Interviewer: The starting design is a 70-residue minibinder against the phosphagen kinase C-terminal domain of protein-arginine kinase from Syntrophomonas wolfei.

Target: IVISSRVRLARNLSDIAFPHLLNQESGQKFMQLIYEAWQKSEFKELKQMELVTFENLSALDRKILVEKHLISPNHAQSTAFYQGLLVKPDGSLAVMINEEDHLRIQCFLPGLQLEEAYRRAQEIDDALEKELDFAFDDRRGYLTSCPTNIGTGMRASLMLHLPAITISGQSGHIFQNLNQLGLTVRGIYGEGTEAIGNFFQLSNQITLGQSEEDINASLTTISQQVIEQERML

Starting binder: MKRRRFNFSKEEIKILLELIKLFMKIFGIDDDDDFFDTEEELKYRYDAYYLYYKIFDKIFGTNDFLKYFV

A model of the two together, with the target as the first chain:
Amino acid sequence: IVISSRVRLARNLSDIAFPHLLNQESGQKFMQLIYEAWQKSEFKELKQMELVTFENLSALDRKILVEKHLISPNHAQSTAFYQGLLVKPDGSLAVMINEEDHLRIQCFLPGLQLEEAYRRAQEIDDALEKELDFAFDDRRGYLTSCPTNIGTGMRASLMLHLPAITISGQSGHIFQNLNQLGLTVRGIYGEGTEAIGNFFQLSNQITLGQSEEDINASLTTISQQVIEQERML
Amino acid sequence: MKRRRFNFSKEEIKILLELIKLFMKIFGIDDDDDFFDTEEELKYRYDAYYLYYKIFDKIFGTNDFLKYFV
Repeated sequence: IVISSRVRLARNLSDIAFPHLLNQESGQKFMQLIYEAWQKSEFKELKQMELVTFENLSALDRKILVEKHLISPNHAQSTAFYQGLLVKPDGSLAVMINEEDHLRIQCFLPGLQLEEAYRRAQEIDDALEKELDFAFDDRRGYLTSCPTNIGTGMRASLMLHLPAITISGQSGHIFQNLNQLGLTVRGIYGEGTEAIGNFFQLSNQITLGQSEEDINASLTTISQQVIEQERML
Repeated sequence: MKRRRFNFSKEEIKILLELIKLFMKIFGIDDDDDFFDTEEELKYRYDAYYLYYKIFDKIFGTNDFLKYFV
């Protein structure tokens, strides 16, 4: 069964080094741009978000954010003033600031709702792009730190609960087939490759040559096939 | 508003896809932000990204990506 849907859009600003090479001067310049874009936006959902910077965030609060999937484990280790999060109070929309990319815009929705998650993430993306100069190239699309994100910058993922497939011992074969289709499958909350609690994340891996709509449609279709197999035990 | 479109040729897409697949295989690259990477693993990852873009920019005669690594 599909537990949740997530869409993530990776964006970087023109003429500012990728986050792992930011220093005090370039980090300050970046944060000024983000603060002004956030404050000047006319889009109400963006204005409703809260800016949380990590330099004053407690270890407990960082752990809570990671457990809510609002930041990555590595992002939670950040201590620089230019690392942080824009987040809606209900956790449905979040923007990681200076994780691997300058901005990673995310929407989380329950169930199988990739199209709606994309639509909401795109609204934040558009609102920010109105005020910011995103790094992009007509030939290559959005420029990103990891090459797998070049193009749309989009990662779509689904959290699946697959107890029957796991108990039957069929998970390895099914997941190998999914990997051959260019999808990533991984256990959730486990160390290494082993799934805990029969929960799995299914996501696209490479964005090149696909539109956002194609990515979502493919992931939706394939996830429905996996769920049909789960029902048949 | 959809104002961003990329215009890779069919041949360029094929080359780029094979290069990405090769780098993922050689370096074990997976951009999943649920993983915790040690400092050494992060350095390895970012060095692999730089190498990819160095090769990419050389093949396509560009300097678009390497300027973000400075």

How does it sit?

Designer: Its acidic stretch, Asp30 to Asp33, meets the target's Arg6, Arg8, Arg104 and Arg186. Its first helix lies against target Ile206 and Leu208, its second covers target Pro147, and both tails reach target loops. All structures and binding effects here are inferred by computation, not observed.

Interviewer: What do p.Arg3Asn and p.Tyr53Leu do together?

Designer: The mutant ranks far worse. In the parent, the best design so far, binder Arg3 pairs with target Glu129, while binder Tyr53 hydrogen-bonds to the backbone of target Thr144 and touches Pro147 and Ile150. The mutant cannot be placed reliably, and neither edit can be blamed alone.

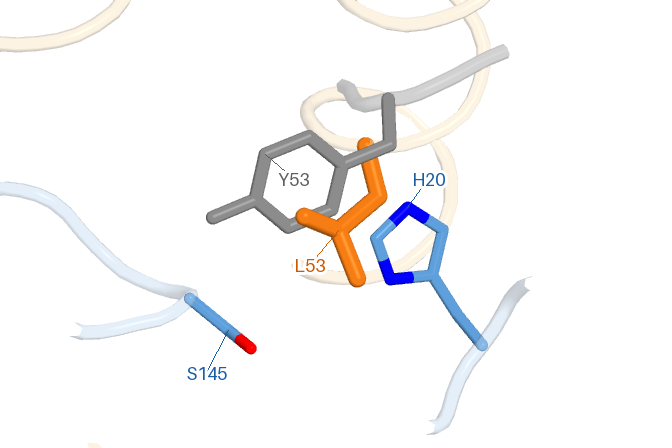
The p.Tyr53Leu edit near target His20 and Ser145 (blue), old side chain gray and new orange, with the old binder overlaid on the new pose. Each close-up shows one of several predicted models, with close polar atoms joined by dashes; the text goes by what most predictions agree on, which may be fewer bonds.

Interviewer: And p.Tyr46His with p.Phe69Thr?

Designer: The ranking hardly moves. On the second helix, His46 retains target His20 and hydrogen-bonds to target Glu100. In the tail, Thr69 keeps target Phe18 but loses His20. The parent stays.

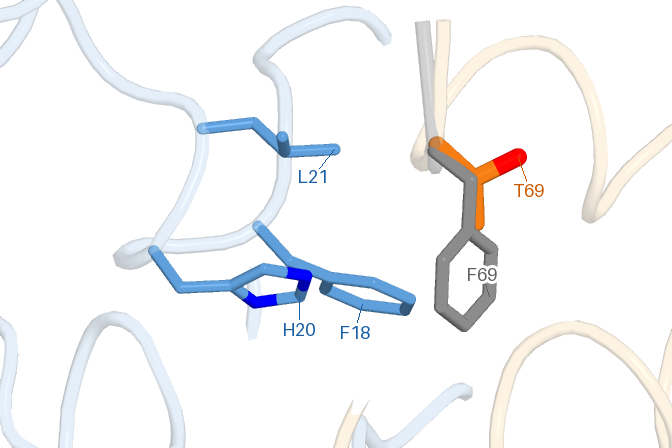
The p.Phe69Thr edit beside target Phe18, His20 and Leu21.

Interviewer: What about p.Phe35Glu with p.Tyr52Leu?

Designer: It ranks about level and is not kept. Binder loop position 35 gives up its contact with target Arg186, without forming a salt bridge, while binder Leu52 still covers target Pro147.

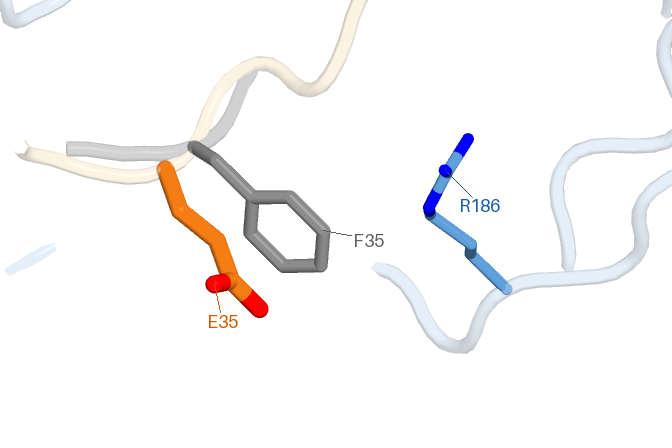
The p.Phe35Glu edit with target Arg186.

Interviewer: How does p.Asp32Asn fare?

Designer: Predicted stability is essentially unchanged, so the parent remains. This strand residue still rests against target Arg186 but loses their salt bridge, suggesting its charge is dispensable.

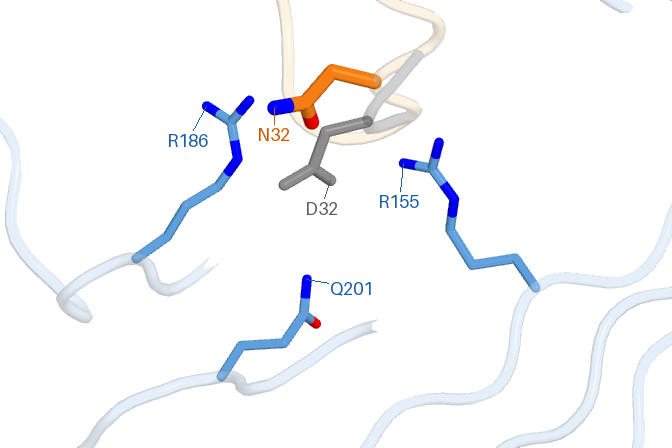
The p.Asp32Asn edit among target Arg155, Arg186 and Gln201.

Interviewer: And p.Lys21Tyr?

Designer: It ranks much like the parent, which stays. On the first helix, lysine only grazes target Ile206, whereas tyrosine lies against target Pro147 and Thr148. The binder shifts and loses some N-terminal contacts, possibly cancelling the gain.

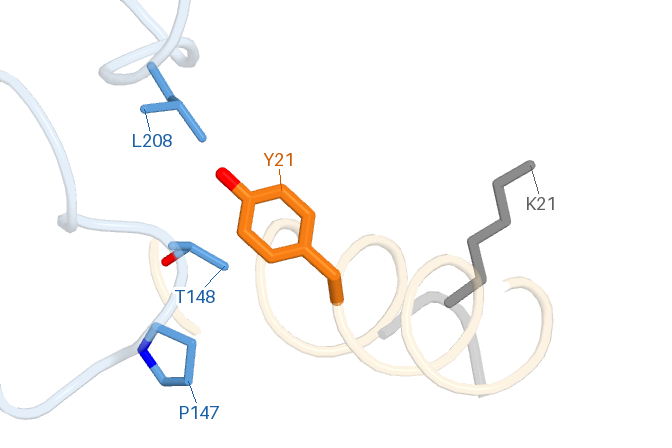
The p.Lys21Tyr edit near target Pro147, Thr148 and Leu208, with the old binder overlaid.

Interviewer: What happens with p.Phe8Leu plus p.Asp32Asn?

Designer: The pair is predicted to destabilize the complex and is dropped. Binder Leu8 keeps target Arg139 and Leu208 but loses Arg140. The pose moves, and binder Asn32 hydrogen-bonds to target Arg8 and Glu100 instead of meeting Arg186. Since p.Asp32Asn alone is neutral, suspicion falls on the leucine or the combination.

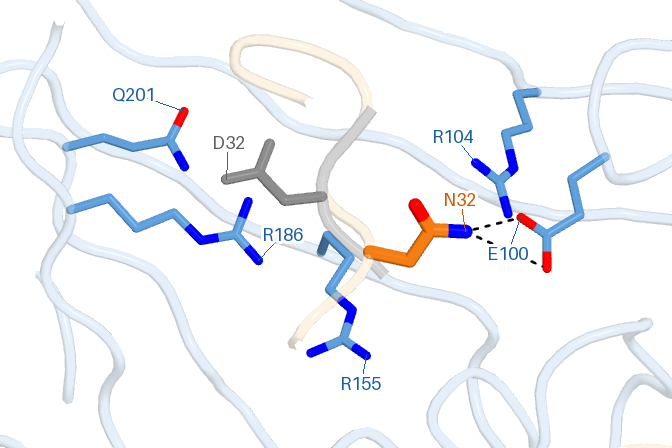
The p.Asp32Asn edit with target Glu100, Arg104, Arg155, Arg186 and Gln201.

Interviewer: And p.Phe35Tyr with p.Tyr52Phe?

Designer: This mutant ranks better and becomes the parent. On the second helix, Phe52 keeps target Pro147 and adds Ile150, a nonpolar patch that may suit a ring without a hydroxyl. Binder Tyr35 now only brushes target Arg186. The credit cannot be divided between the edits.

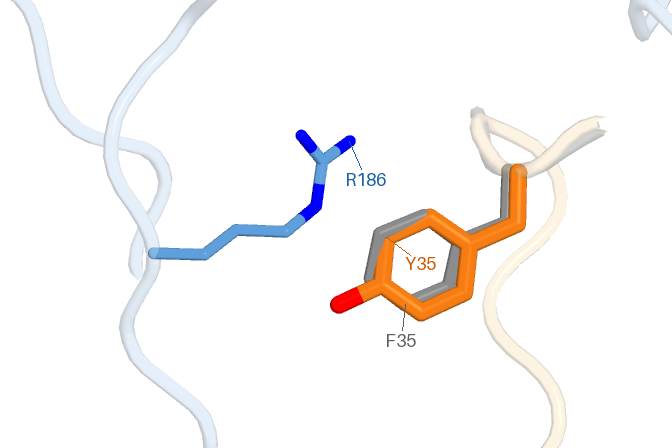
The p.Phe35Tyr edit with target Arg186.

Interviewer: What does p.Asp33Glu do?

Designer: It leaves the ranking about where it is. The longer loop side chain keeps salt bridges to target Arg6 and Arg8 and adds Arg104, but bridges elsewhere disappear, perhaps offsetting that. Aspartate stays.

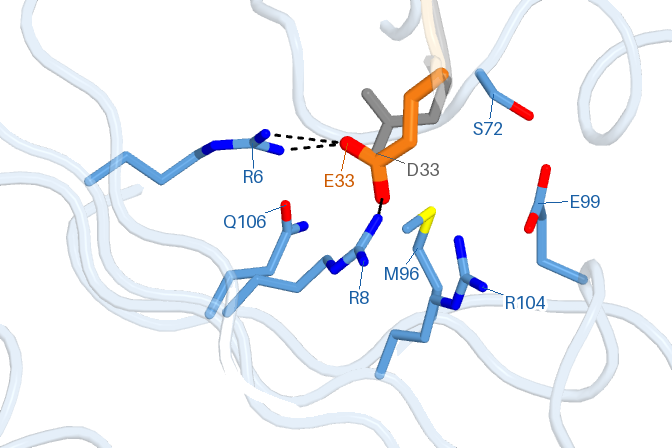
The p.Asp33Glu edit facing target Arg6, Arg8 and Arg104.

Interviewer: How about p.Asp31Glu with p.Phe36Ala?

Designer: That ranks worse and is set aside. Binder Asp31 bridges target Arg8 and Arg104, but in a shifted pose the glutamate meets target Thr184 and Gln205 instead. Binder Ala36 loses the ring's packing against target Pro73 and Gln77. Either loss could matter.

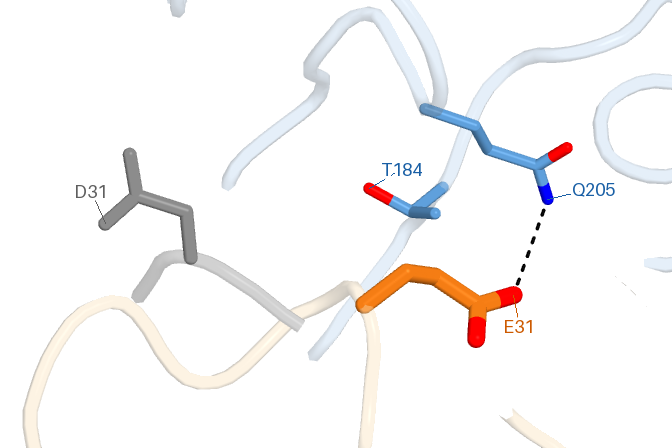
The p.Asp31Glu edit near target Thr184 and Gln205, with the old binder overlaid.

Interviewer: And p.Asp64Val?

Designer: It is predicted to stabilize the complex and is carried forward. The tail aspartate hardly reaches the target, whereas valine settles against target Asp137 and Leu143. It probably helps by covering the leucine and removing a negative charge near an acidic residue.

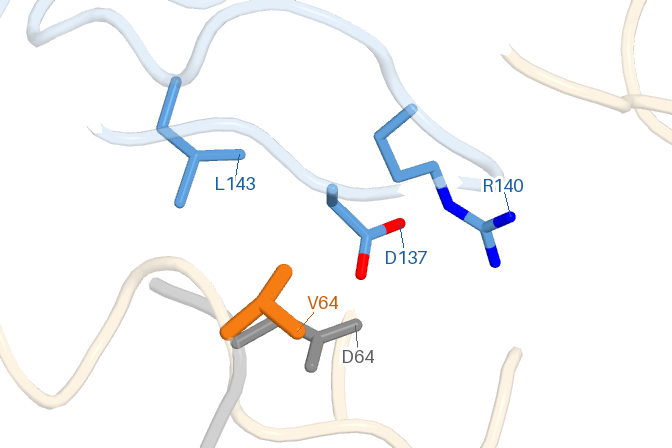
The p.Asp64Val edit beside target Asp137, Arg140 and Leu143.

Interviewer: What about p.Asn7Lys?

Designer: No real change in rank follows, so asparagine stays. This loop position hydrogen-bonds to target Asp138 through both backbones, which either residue can do.

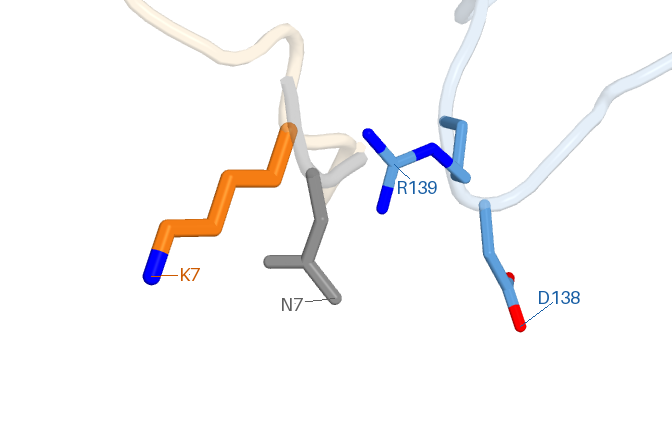
The p.Asn7Lys edit beside target Asp138 and Arg139.

Interviewer: And p.Phe36Tyr with p.Thr62Asp?

Designer: The mutant roughly ties with the parent and is not adopted. Binder Tyr36 hydrogen-bonds to target Gln77 but leaves Pro73, and binder Asp62 turns a faint contact with target Arg140 into a salt bridge. Lost packing at binder Phe6 may balance these gains.

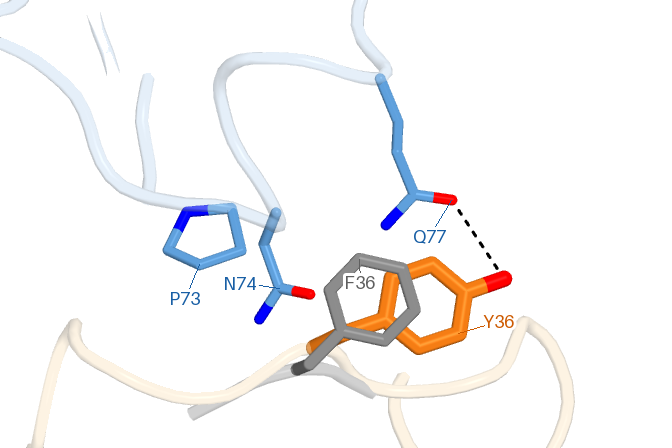
The p.Phe36Tyr edit near target Pro73, Asn74 and Gln77.

Interviewer: How do p.Asp37His and p.Phe69Thr fare?

Designer: They are predicted to be about neutral, and the parent stands. Binder His37 keeps only a backbone hydrogen bond to target Asn74, losing Gln77. Binder Thr69 holds target Phe18 but releases His20 and Leu21. The contacts don't explain why this costs so little.

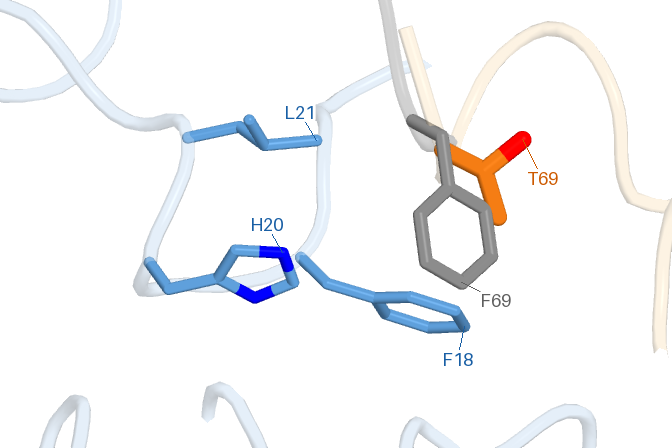
The p.Phe69Thr edit with target Phe18, His20 and Leu21.

Interviewer: And p.Arg4Trp?

Designer: It ranks worse, so arginine stays. That tail arginine pairs with target Glu129 and rests on Phe136. Tryptophan moves to target Arg140, Gly141 and Leu208, apparently displacing binder Phe6, which loses contacts there.

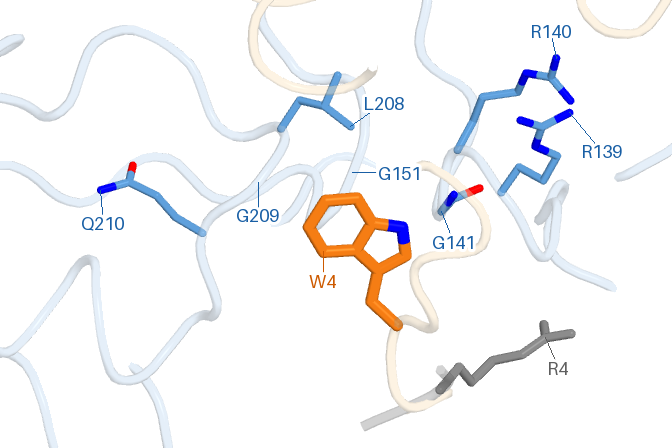
The p.Arg4Trp edit near target Arg140, Gly141 and Leu208, with the old binder overlaid.

Interviewer: What about p.Phe6Tyr with p.Phe56Val?

Designer: Together they rank better, making a new parent. Binder Tyr6 touches less of the target but keeps Phe136, Gly141 and Thr152, and gains a hydrogen bond to target Glu212, plausibly through its hydroxyl. On the second helix, Val56 loses the ring's contact with target Arg140. Neither edit is tested alone.

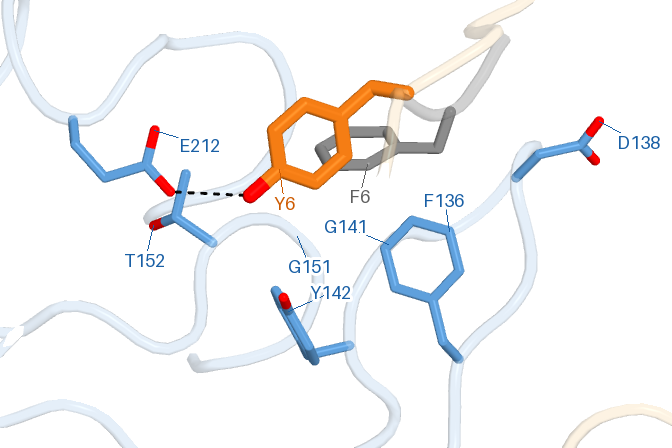
The p.Phe6Tyr edit among target Phe136, Gly141, Thr152 and Glu212.

Interviewer: And p.Phe8Leu with p.Val70Gln?

Designer: These are predicted to destabilize the complex and are not kept. Binder Leu8 loses target Arg140 and Gly209, and binder Tyr6 loses its bond to target Glu212. The terminal residue scarcely meets the target either way, so the leucine is the likelier cause.

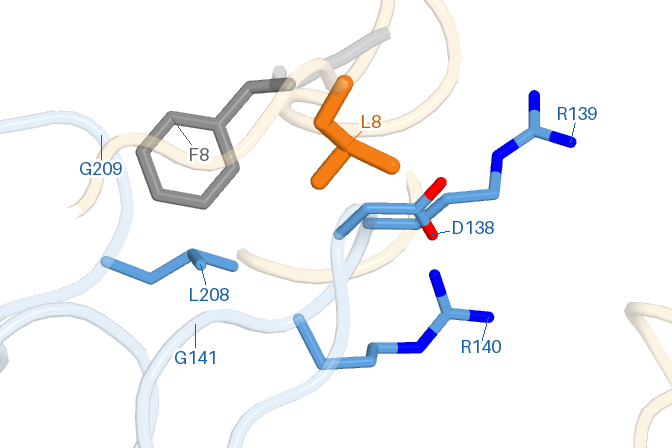
The p.Phe8Leu edit near target Arg139, Arg140, Leu208 and Gly209.

Interviewer: Which design is best overall?

Designer: The one carrying p.Phe6Tyr, p.Phe35Tyr, p.Tyr52Phe, p.Phe56Val and p.Asp64Val. It ranks far better than the start, with a confidently predicted interface.

Final binder: MKRRRYNFSKEEIKILLELIKLFMKIFGIDDDDDYFDTEEELKYRYDAYYLFYKIVDKIFGTNVFLKYFV

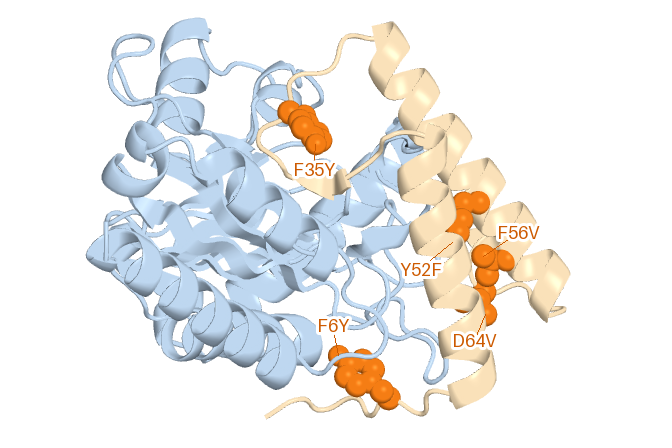
The final complex, target pale blue and binder pale orange, with side chains that differ from the start as orange spheres.

Interviewer: What does this target want from a binder?

Designer: The predictions favor an acidic stretch facing the target's arginines, with aspartate at binder position 31, either acid at 33, and no need for charge at 32. They favor nonpolar first-helix residues against target Ile206 and Leu208, and aromatic binder residues 49, 52 and 53 around target Pro147. In the binder's loops, they favor Arg4, Tyr6, Phe8, a ring at 36 and nonpolar Val64.

They disfavor tryptophan at 4 and, on the evidence of paired edits, leucine at 8, Asn3 with Leu53, and Glu31 with Ala36. A new contact seems to offer little when others are lost to make it.